# Fitting an antibody to a ribonuclease P protein

How does an antibody grip a surface where charged, polar and oily side chains lie side by side? Burying oily groups is usually favorable, but every polar group stripped of water needs a new partner. The ribonuclease P protein component from Limnobacter poses this problem across a patch of helices and loops. All structures and binding effects described here come from computation rather than experiment.

Target sequence: MAKTDRLMLHALFQDTPPQFGILIPKRLAKRAVDRNALKRLIRNACHDTLGNYQGKFLVRLSKPVKAVGHSDRAAWWTELQQLFSDLARRAPSQR

Starting antibody Fv: VH: QVQLKESGPGLVQPSQTLSLTCTVSGFSLTDDNVNWVRQATGRGLEWMGGVRNLGNTLYNSALKSRLTITRDTSKSQVFLKMHSLQSEDTATYYCAREPVVLSKPLGSLDAWGQGTTVTVSS VL: DIQMTQSPASLSASLGETVTIECRASEDAYFSVAWYQQKPGKSPQLLIYNAATLHTGVPSRFSGSGSGTQYSLKINSLQSEDVASYFCQHRRRGVYTFGGGTKLELK

Predicted complex (target, then binder):
Amino acid sequence: MAKTDRLMLHALFQDTPPQFGILIPKRLAKRAVDRNALKRLIRNACHDTLGNYQGKFLVRLSKPVKAVGHSDRAAWWTELQQLFSDLARRAPSQR
Amino acid sequence: QVQLKESGPGLVQPSQTLSLTCTVSGFSLTDDNVNWVRQATGRGLEWMGGVRNLGNTLYNSALKSRLTITRDTSKSQVFLKMHSLQSEDTATYYCAREPVVLSKPLGSLDAWGQGTTVTVSS
Amino acid sequence: DIQMTQSPASLSASLGETVTIECRASEDAYFSVAWYQQKPGKSPQLLIYNAATLHTGVPSRFSGSGSGTQYSLKINSLQSEDVASYFCQHRRRGVYTFGGGTKLELK
Repeated sequence: MAKTDRLMLHALFQDTPPQFGILIPKRLAKRAVDRNALKRLIRNACHDTLGNYQGKFLVRLSKPVKAVGHSDRAAWWTELQQLFSDLARRAPSQR
Repeated sequence: QVQLKESGPGLVQPSQTLSLTCTVSGFSLTDDNVNWVRQATGRGLEWMGGVRNLGNTLYNSALKSRLTITRDTSKSQVFLKMHSLQSEDTATYYCAREPVVLSKPLGSLDAWGQGTTVTVSS
Repeated sequence: DIQMTQSPASLSASLGETVTIECRASEDAYFSVAWYQQKPGKSPQLLIYNAATLHTGVPSRFSGSGSGTQYSLKINSLQSEDVASYFCQHRRRGVYTFGGGTKLELK
């Protein structure tokens, strides 16, 4: 498991193609437009970064968010890259 | 010090098969991905394909039917074979590292070989 | 695959000037944009990744910006060693797409 300020990543490393899940609780992001914007960011980041690992991965929002606007996207992307970098340190060694 | 070096023939005849070798040092092929990129003289960069740290390969769809990328992790070598060469395949061929695990430049090519020029003569 | 349209194709500028090179993606690139410098006769070298993150060892006069479909590379206070071709690049699911390049020359 890895975490940042607002995100948690649960990983099960196993000998399967990567599978990505996204959990954004409605109580933490009330507007559908914000949930969908965040899901798109997370989905693209997962495919671009975690596709080098095998297993099941779940990205979960862990703190309340008021809005996900255009000005917020760069900060979220940076947080996702940090989250995935923390996971890389904890992944089982291939050698 | 991360290094990549391409080697192979400089001159090839049409319809023949190109065979190139990328020899790497300073990282393990099981840690990071390696991609092949070519550049015709005075032209842009074209991604050809690559081999990922887990050994799986990806190819540019325009080249997939005639391109095979393989590796030998114990020799730190990545191989490119492309058959049915034509004059438009004349280019400088590069191999480049795509960092995966411990690097910050994700989604990019942070180390490049010097390139090897391949001319497909008539 | 995403198309990367780079402009201008060529650019002449004087020492000390600020120049900007643009890259437009055919669909949202989600900040997965890198910039490369290729000096004459040399291999490309990474300048910027994740749209705005400066690669180690790259002078701070280089910067990247953008979001969505529009990304830019900026060179402040142009130096003679910046004479090169510049390429933007997007990566999606392991597939790389490069812009057509911008050749930068001194006046």

The prefixes H: and L: mark the antibody's heavy and light chains, and unprefixed residues belong to the target. Numbering is sequential along each chain. Each mutant is made from, and compared with, the best design so far, called the template.

## The binding loops and Asp48

Problem: What does H:Asn53Ala/L:Ser32Asn do, removing an amide from CDR-H2 and adding one to CDR-L1?

Solution: It is predicted to be harmful, and the starting design remains the template. Neither antibody can be placed reliably on the target, so contacts cannot explain the difference.

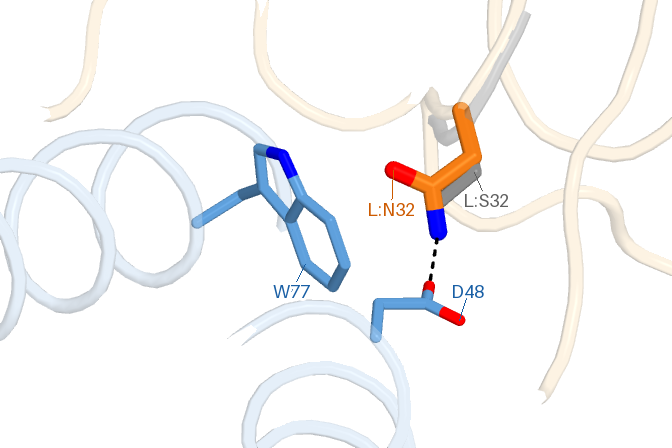
L:Ser32Asn near Asp48 and Trp77, with the old side chain gray, the new one orange and target residues blue. Only one of the repeated predictions is pictured each time, with dashes for its possible hydrogen bonds; the text goes by what most predictions agree on, which may be fewer bonds.

Problem: How does CDR-L1 take a charge reversal and a larger ring, L:Asp28Lys/L:Tyr30Trp?

Solution: The pair is predicted to destabilize the complex and is dropped. Again, there is no dependable binding geometry to interpret.

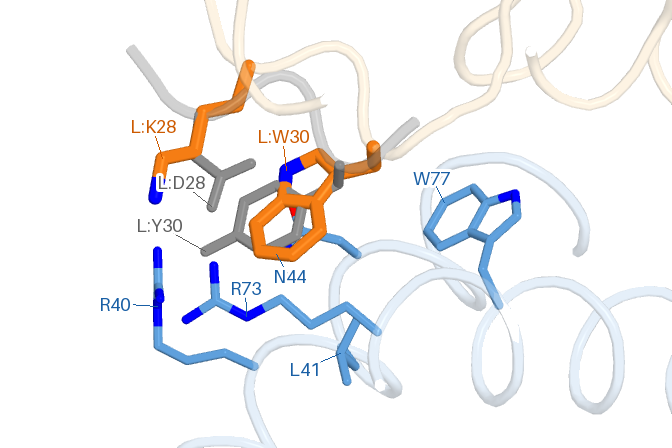
L:Asp28Lys/L:Tyr30Trp with Arg40, Leu41, Asn44, Arg73 and Trp77.

Problem: What follows from H:Gly107Leu/L:Arg92Asn, which adds bulk to CDR-H3 and removes a charge from CDR-L3?

Solution: This mutant is predicted to stabilize the complex greatly and becomes the template. A well-defined interface appears, with H:Leu107 resting against Asp48 and L:Asn92 grazing the same residue. Leucine may restrain the loop while adding contact surface, and asparagine may fit more easily than a long, positive arginine. This mutant alone cannot divide the credit.

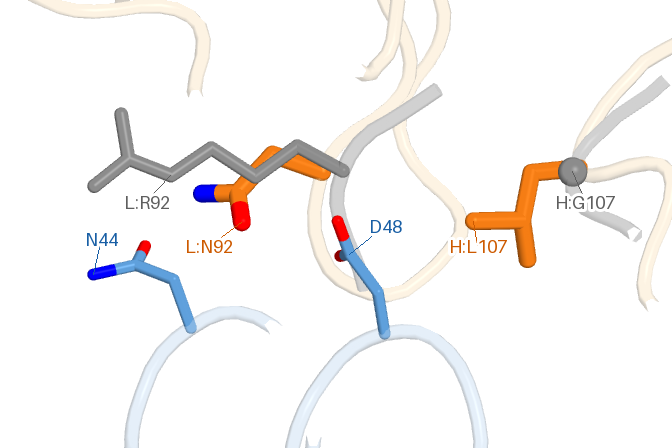
H:Gly107Leu/L:Arg92Asn with Asn44 and Asp48.

## The loops around Tyr53, Arg95 and the helical face

Problem: What happens when CDR-H3 receives H:Val100Pro?

Solution: The mutation is predicted to be very harmful and is rejected. H:Val100 lies against Asn52 and Tyr53, and its backbone hydrogen-bonds to Arg95. With proline, the binding arrangement becomes uncertain. Proline restricts backbone angles and lacks an amide hydrogen, either of which could upset this stretch.

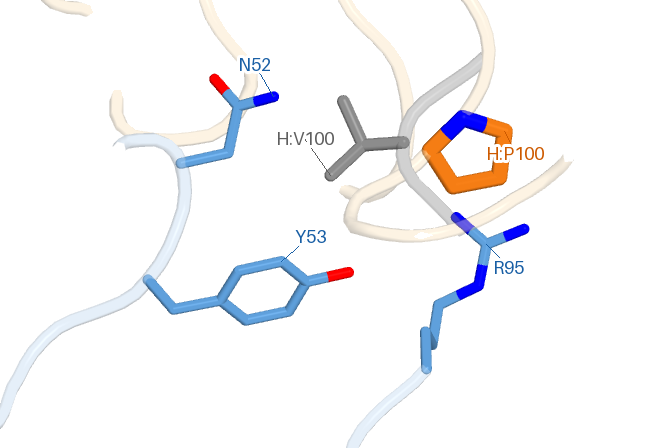
H:Val100Pro overlaid on the template's pose, with Asn52, Tyr53 and Arg95.

Problem: What if H:Lys104Ala/L:Asn92Arg removes a positive charge from CDR-H3 and restores one in CDR-L3?

Solution: Strong destabilization is predicted, so the template stands. H:Lys104 has no lasting target contact and L:Asn92 only brushes Asp48, yet the mutant has no reliable placement. Such sparse contacts do not explain the loss.

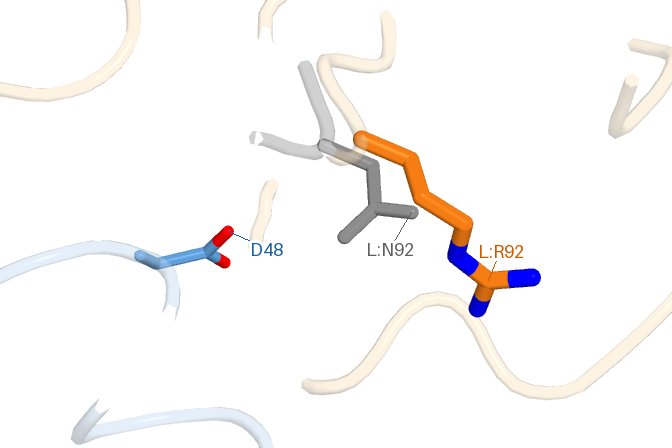
L:Asn92Arg overlaid on the template's pose, beside Asp48.

Problem: How does H:Asp31Gly/H:Leu102Asp fare, taking an acid from CDR-H1 and putting one in CDR-H3?

Solution: It is predicted to destabilize the complex severely and is discarded. In the template, H:Leu102 nestles among Tyr53, Phe84, Leu87 and Ala88, with backbone hydrogen bonds to Tyr53 and Arg95. H:Asp31 also holds Arg95 through packing and a backbone hydrogen bond. The mutant loses this defined arrangement. Burying a carboxylate in an oily patch is a likely cause, though glycine's flexibility may contribute.

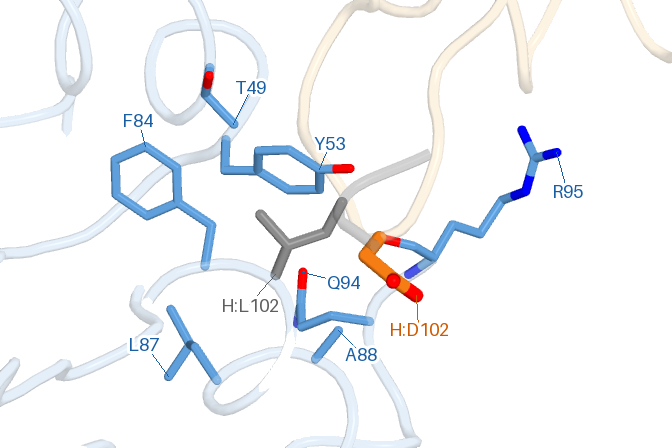
H:Leu102Asp overlaid on the template's pose, with Tyr53, Phe84, Leu87, Ala88 and Arg95.

Problem: What comes of a longer acid and an imidazole ring, H:Asp31Glu/H:Val100His?

Solution: This pair is predicted to be very harmful and is not kept. Both original residues engage Arg95, whereas the mutant has no trustworthy interface. The larger side chains may disturb that shared site, but their effects cannot be separated.

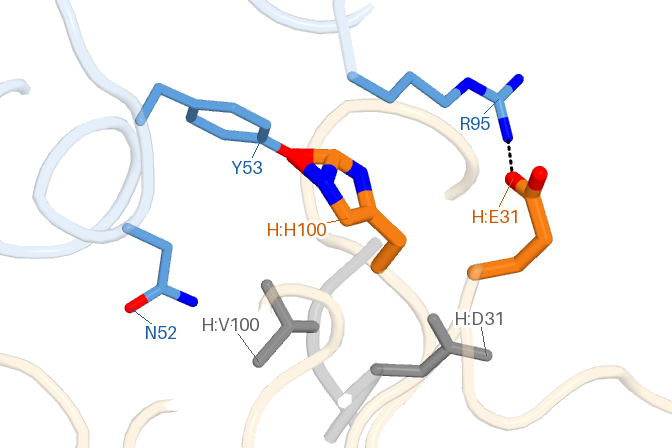
H:Asp31Glu/H:Val100His with Asn52, Tyr53 and Arg95.

Problem: What about H:Leu54Thr/L:Tyr30Phe, which shortens a CDR-H2 side chain and removes a CDR-L1 hydroxyl?

Solution: A large predicted destabilization leaves the template unchanged. H:Leu54 normally meets Gln54, while L:Tyr30 lies across Arg40, Leu41, Asn44 and Trp77. The mutant cannot be positioned with confidence. Tyrosine's hydroxyl may suit those partly polar neighbors, although the threonine could also be responsible.

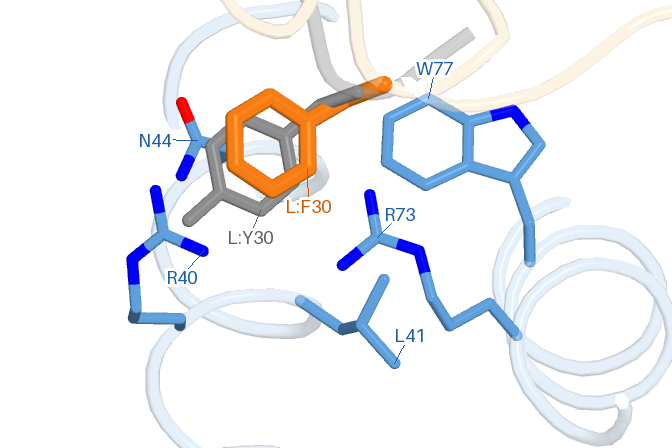
L:Tyr30Phe with Arg40, Leu41, Asn44, Arg73 and Trp77.

Problem: How do the new polar groups of H:Val100Glu/L:Ser32Asn affect the complex?

Solution: They are predicted to destabilize it greatly and are dropped. Hydrogen bonds do form: H:Glu100 to Tyr53, H:Asn53 and H:Asn56 to Asn52, and L:Asn32 to Asp48, which serine only skimmed. But position H:100 loses its packing against Asn52 and its backbone bond to Arg95. H:Asp31 also releases Arg95, and the salt bridge from H:Asp32 to that arginine breaks. The new bonds apparently cannot repay these losses.

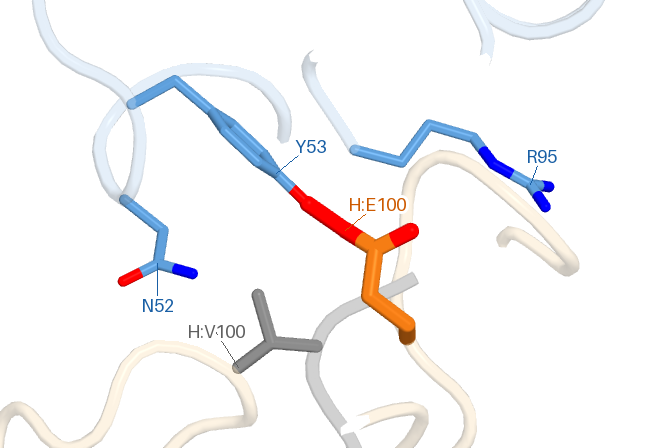
H:Val100Glu with Asn52, Tyr53 and Arg95.

Problem: What does exchanging one polar ring for another, L:Tyr30His, do?

Solution: On its own, this mutation is predicted to be very harmful, so tyrosine stays. Its contacts with Arg40, Leu41, Asn44 and Trp77 give way to an uncertain placement. Histidine may be too small to cover this patch. Together with the phenylalanine mutant, this suggests that both ring size and hydroxyl could matter.

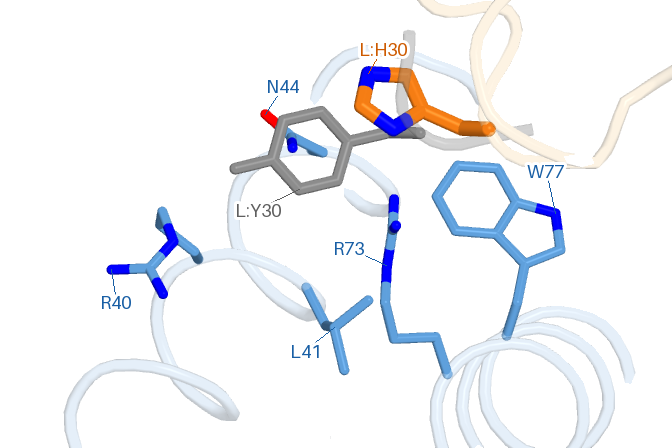
L:Tyr30His with Arg40, Leu41, Asn44, Arg73 and Trp77.

Problem: What happens with H:Val101Ser, a smaller, polar residue in CDR-H3?

Solution: It is predicted to be helpful and enters the template. Valine makes only glancing contact with Tyr53 and Arg95, and serine brushes these and Thr49. Elsewhere, H:Ser103 gains contact with Ser85, and L:Asn50 replaces L:Tyr30 against Trp77. The benefit may therefore come from letting the loops settle differently.

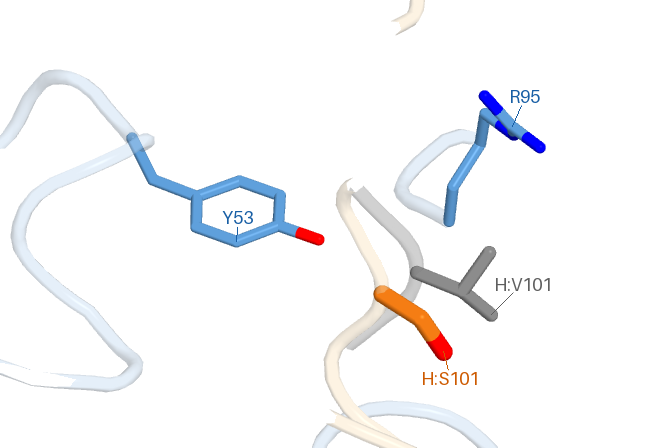
H:Val101Ser with Tyr53 and Arg95.

Problem: What does L:Asn92Arg do by itself?

Solution: It is predicted to destabilize the complex severely, and asparagine is retained. L:Asn92 touches Asn44 and Asp48 only lightly, yet with arginine the interface is no longer well defined. The identity of this residue thus matters even with H:Leu107 present. Crowding or repulsion from this arginine-rich target is plausible, and a nearby aspartate evidently does not guarantee a useful salt bridge.

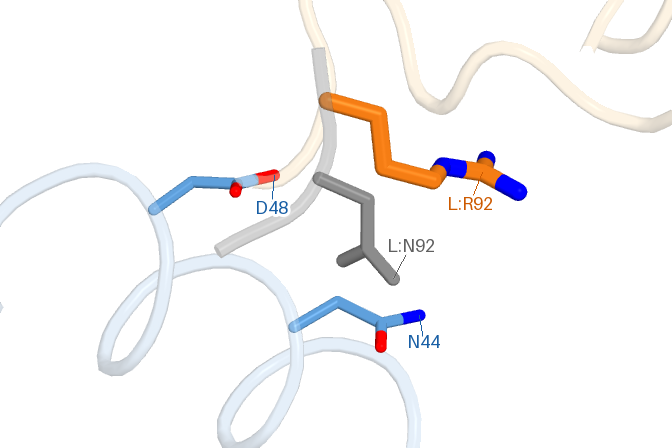
L:Asn92Arg with Asn44 and Asp48.

Problem: How does H:Asp31Ser/H:Pro99Tyr fare, removing a CDR-H1 charge and adding an aromatic ring to CDR-H3?

Solution: The pair is predicted to stabilize the complex and is carried forward. Proline makes no persistent contact, whereas H:Tyr99 lies against Arg95. H:Ser31 only grazes that arginine, where aspartate offered packing and a backbone hydrogen bond, and H:Arg52 loses its bond to the Gly51 backbone. Aromatic rings pair well with arginine, which may outweigh these losses, but neither mutation is tested alone.

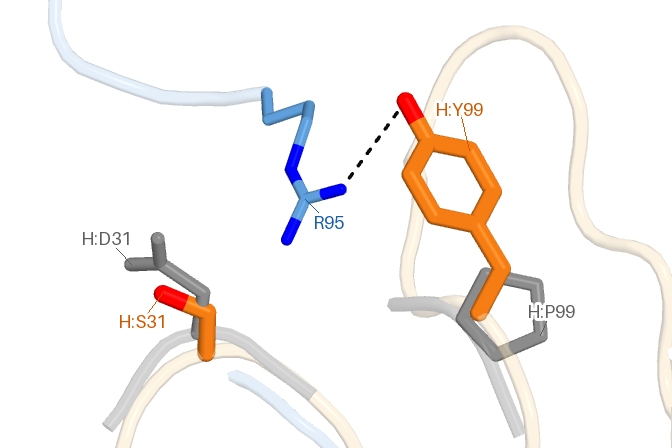
H:Asp31Ser/H:Pro99Tyr with Arg95.

## The Trp77 patch and the Gln54 loop

Problem: What results from H:Leu54Ser/L:Phe31Trp, shrinking a CDR-H2 residue and enlarging a CDR-L1 ring?

Solution: This mutant is predicted to be helpful and becomes the template. Both positions keep their partners: Gln54 for H:Ser54, and Arg73, Ala74 and Trp77 for L:Trp31. The broader indole may cover its patch better.

Other contacts shift too. H:Arg52 switches its hydrogen bond from Asn52 to the Gly51 backbone, H:Glu98 bonds to Asn52, and L:Tyr30 takes Trp77 back from L:Asn50. L:Arg91 loses its salt bridge with Asp48. The gain belongs to the two mutations jointly.

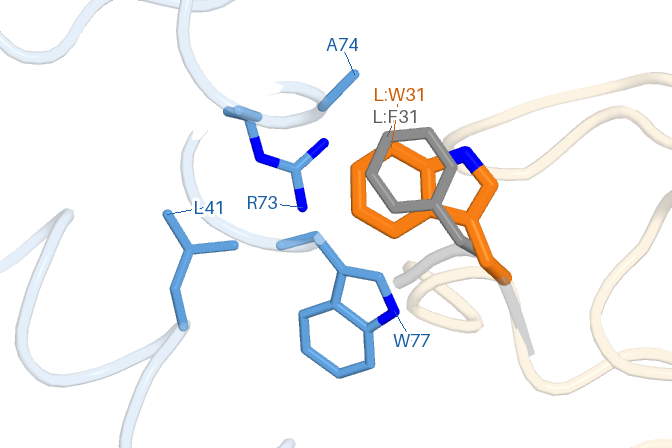
L:Phe31Trp with Leu41, Arg73, Ala74 and Trp77.

Problem: What if two aromatics become small polar residues, as in H:Tyr99Asn/L:Trp31Thr?

Solution: The change is predicted to be very harmful and is rejected. One ring had covered Arg95, and the other Arg73, Ala74 and Trp77. Without them no convincing binding arrangement emerges, probably because the short replacements supply too little surface.

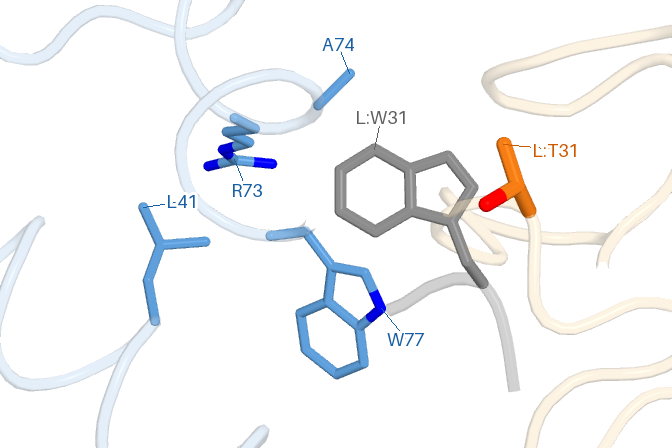
L:Trp31Thr with Leu41, Arg73, Ala74 and Trp77.

Problem: How does H:Ser101Tyr/L:Trp31Val fare, adding a ring to CDR-H3 while removing one from CDR-L1?

Solution: It is predicted to destabilize the complex greatly, and the template holds. The mutant's placement is unreliable. Valine is hydrophobic but may be too short to span tryptophan's patch, while tyrosine may crowd the spot where serine skims Thr49, Tyr53 and Arg95.

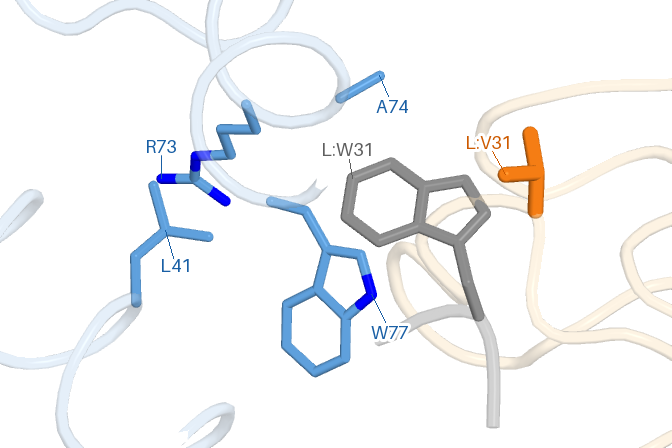
L:Trp31Val with Leu41, Arg73, Ala74 and Trp77.

Problem: What does restoring two original hydrophobic residues, H:Ser54Leu/H:Ser101Val, do?

Solution: The reversal is predicted to be harmful, so both serines stay. H:Leu54 reaches Asn52 and Tyr53 as well as Gln54, and H:Val101 presses on Arg95. Hydrogen bonds appear from H:Arg52 to Asn52, H:Tyr99 to Arg95 and H:Ser103 to Ser85. However, H:Glu98 and L:Arg91 lose their bonds to Asn52, and L:Arg91 also releases the Asp48 backbone. That polar network may be worth more than the added contacts.

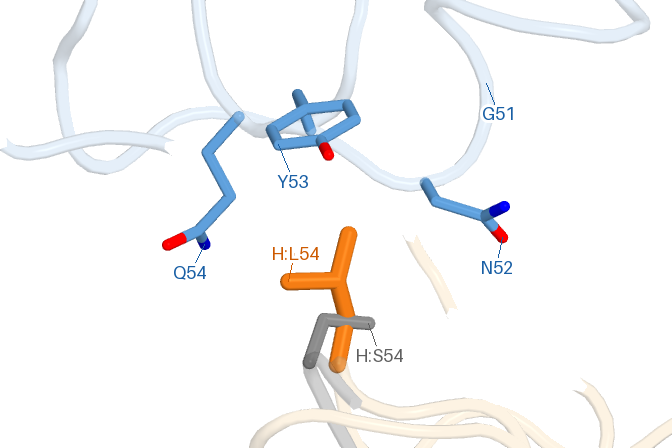
H:Ser54Leu with Gly51, Asn52, Tyr53 and Gln54.

## The whole interface

The best design carries H:Asp31Ser/H:Leu54Ser/H:Pro99Tyr/H:Val101Ser/H:Gly107Leu/L:Phe31Trp/L:Arg92Asn. Its interface is confidently modelled, and its complex is predicted to be far more stable than the starting one.

Final sequence: VH: QVQLKESGPGLVQPSQTLSLTCTVSGFSLTSDNVNWVRQATGRGLEWMGGVRNSGNTLYNSALKSRLTITRDTSKSQVFLKMHSLQSEDTATYYCAREYVSLSKPLLSLDAWGQGTTVTVSS VL: DIQMTQSPASLSASLGETVTIECRASEDAYWSVAWYQQKPGKSPQLLIYNAATLHTGVPSRFSGSGSGTQYSLKINSLQSEDVASYFCQHRNRGVYTFGGGTKLELK

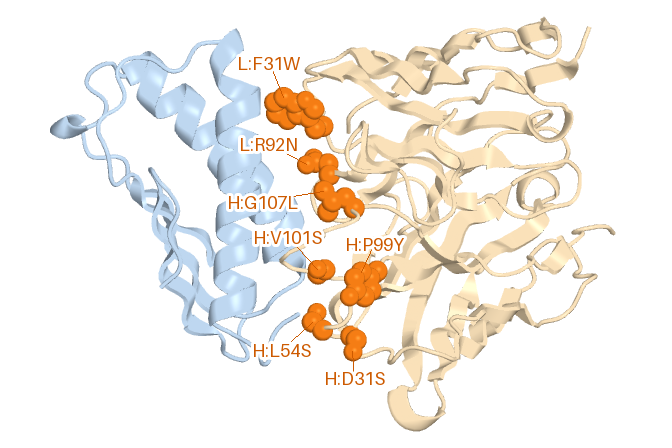
The whole final complex, with the target pale blue, the binder pale orange and side chains that differ from the start as orange spheres.

What does this target want? The predictions favor a heavy chain that surrounds Arg95 with an acid at H:32, an aromatic at H:99 and backbone hydrogen bonds from H:31, H:100 and H:102. Hydrophobic H:Val100 and H:Leu102 cover Tyr53, with the leucine extending to Leu87 and Ala88. H:Leu107 rests on Asp48, while H:Asn33, H:Asn53, H:Glu98 and L:Arg91 supply polar partners for Asn52.

On the light chain, the predictions favor broad aromatics against the helices, tyrosine at L:30 and tryptophan at L:31, beside a salt bridge from L:Asp28 to Arg73. Small polar residues are preferred at H:101 and L:92, and possibly at H:54.

They argue most directly against proline at H:100, histidine at L:30 and arginine at L:92. Paired mutations also caution against acids at H:100 or H:102 and small residues at L:31. Extra contacts are not expected to help when they come at the cost of the networks around Arg95 and Asn52.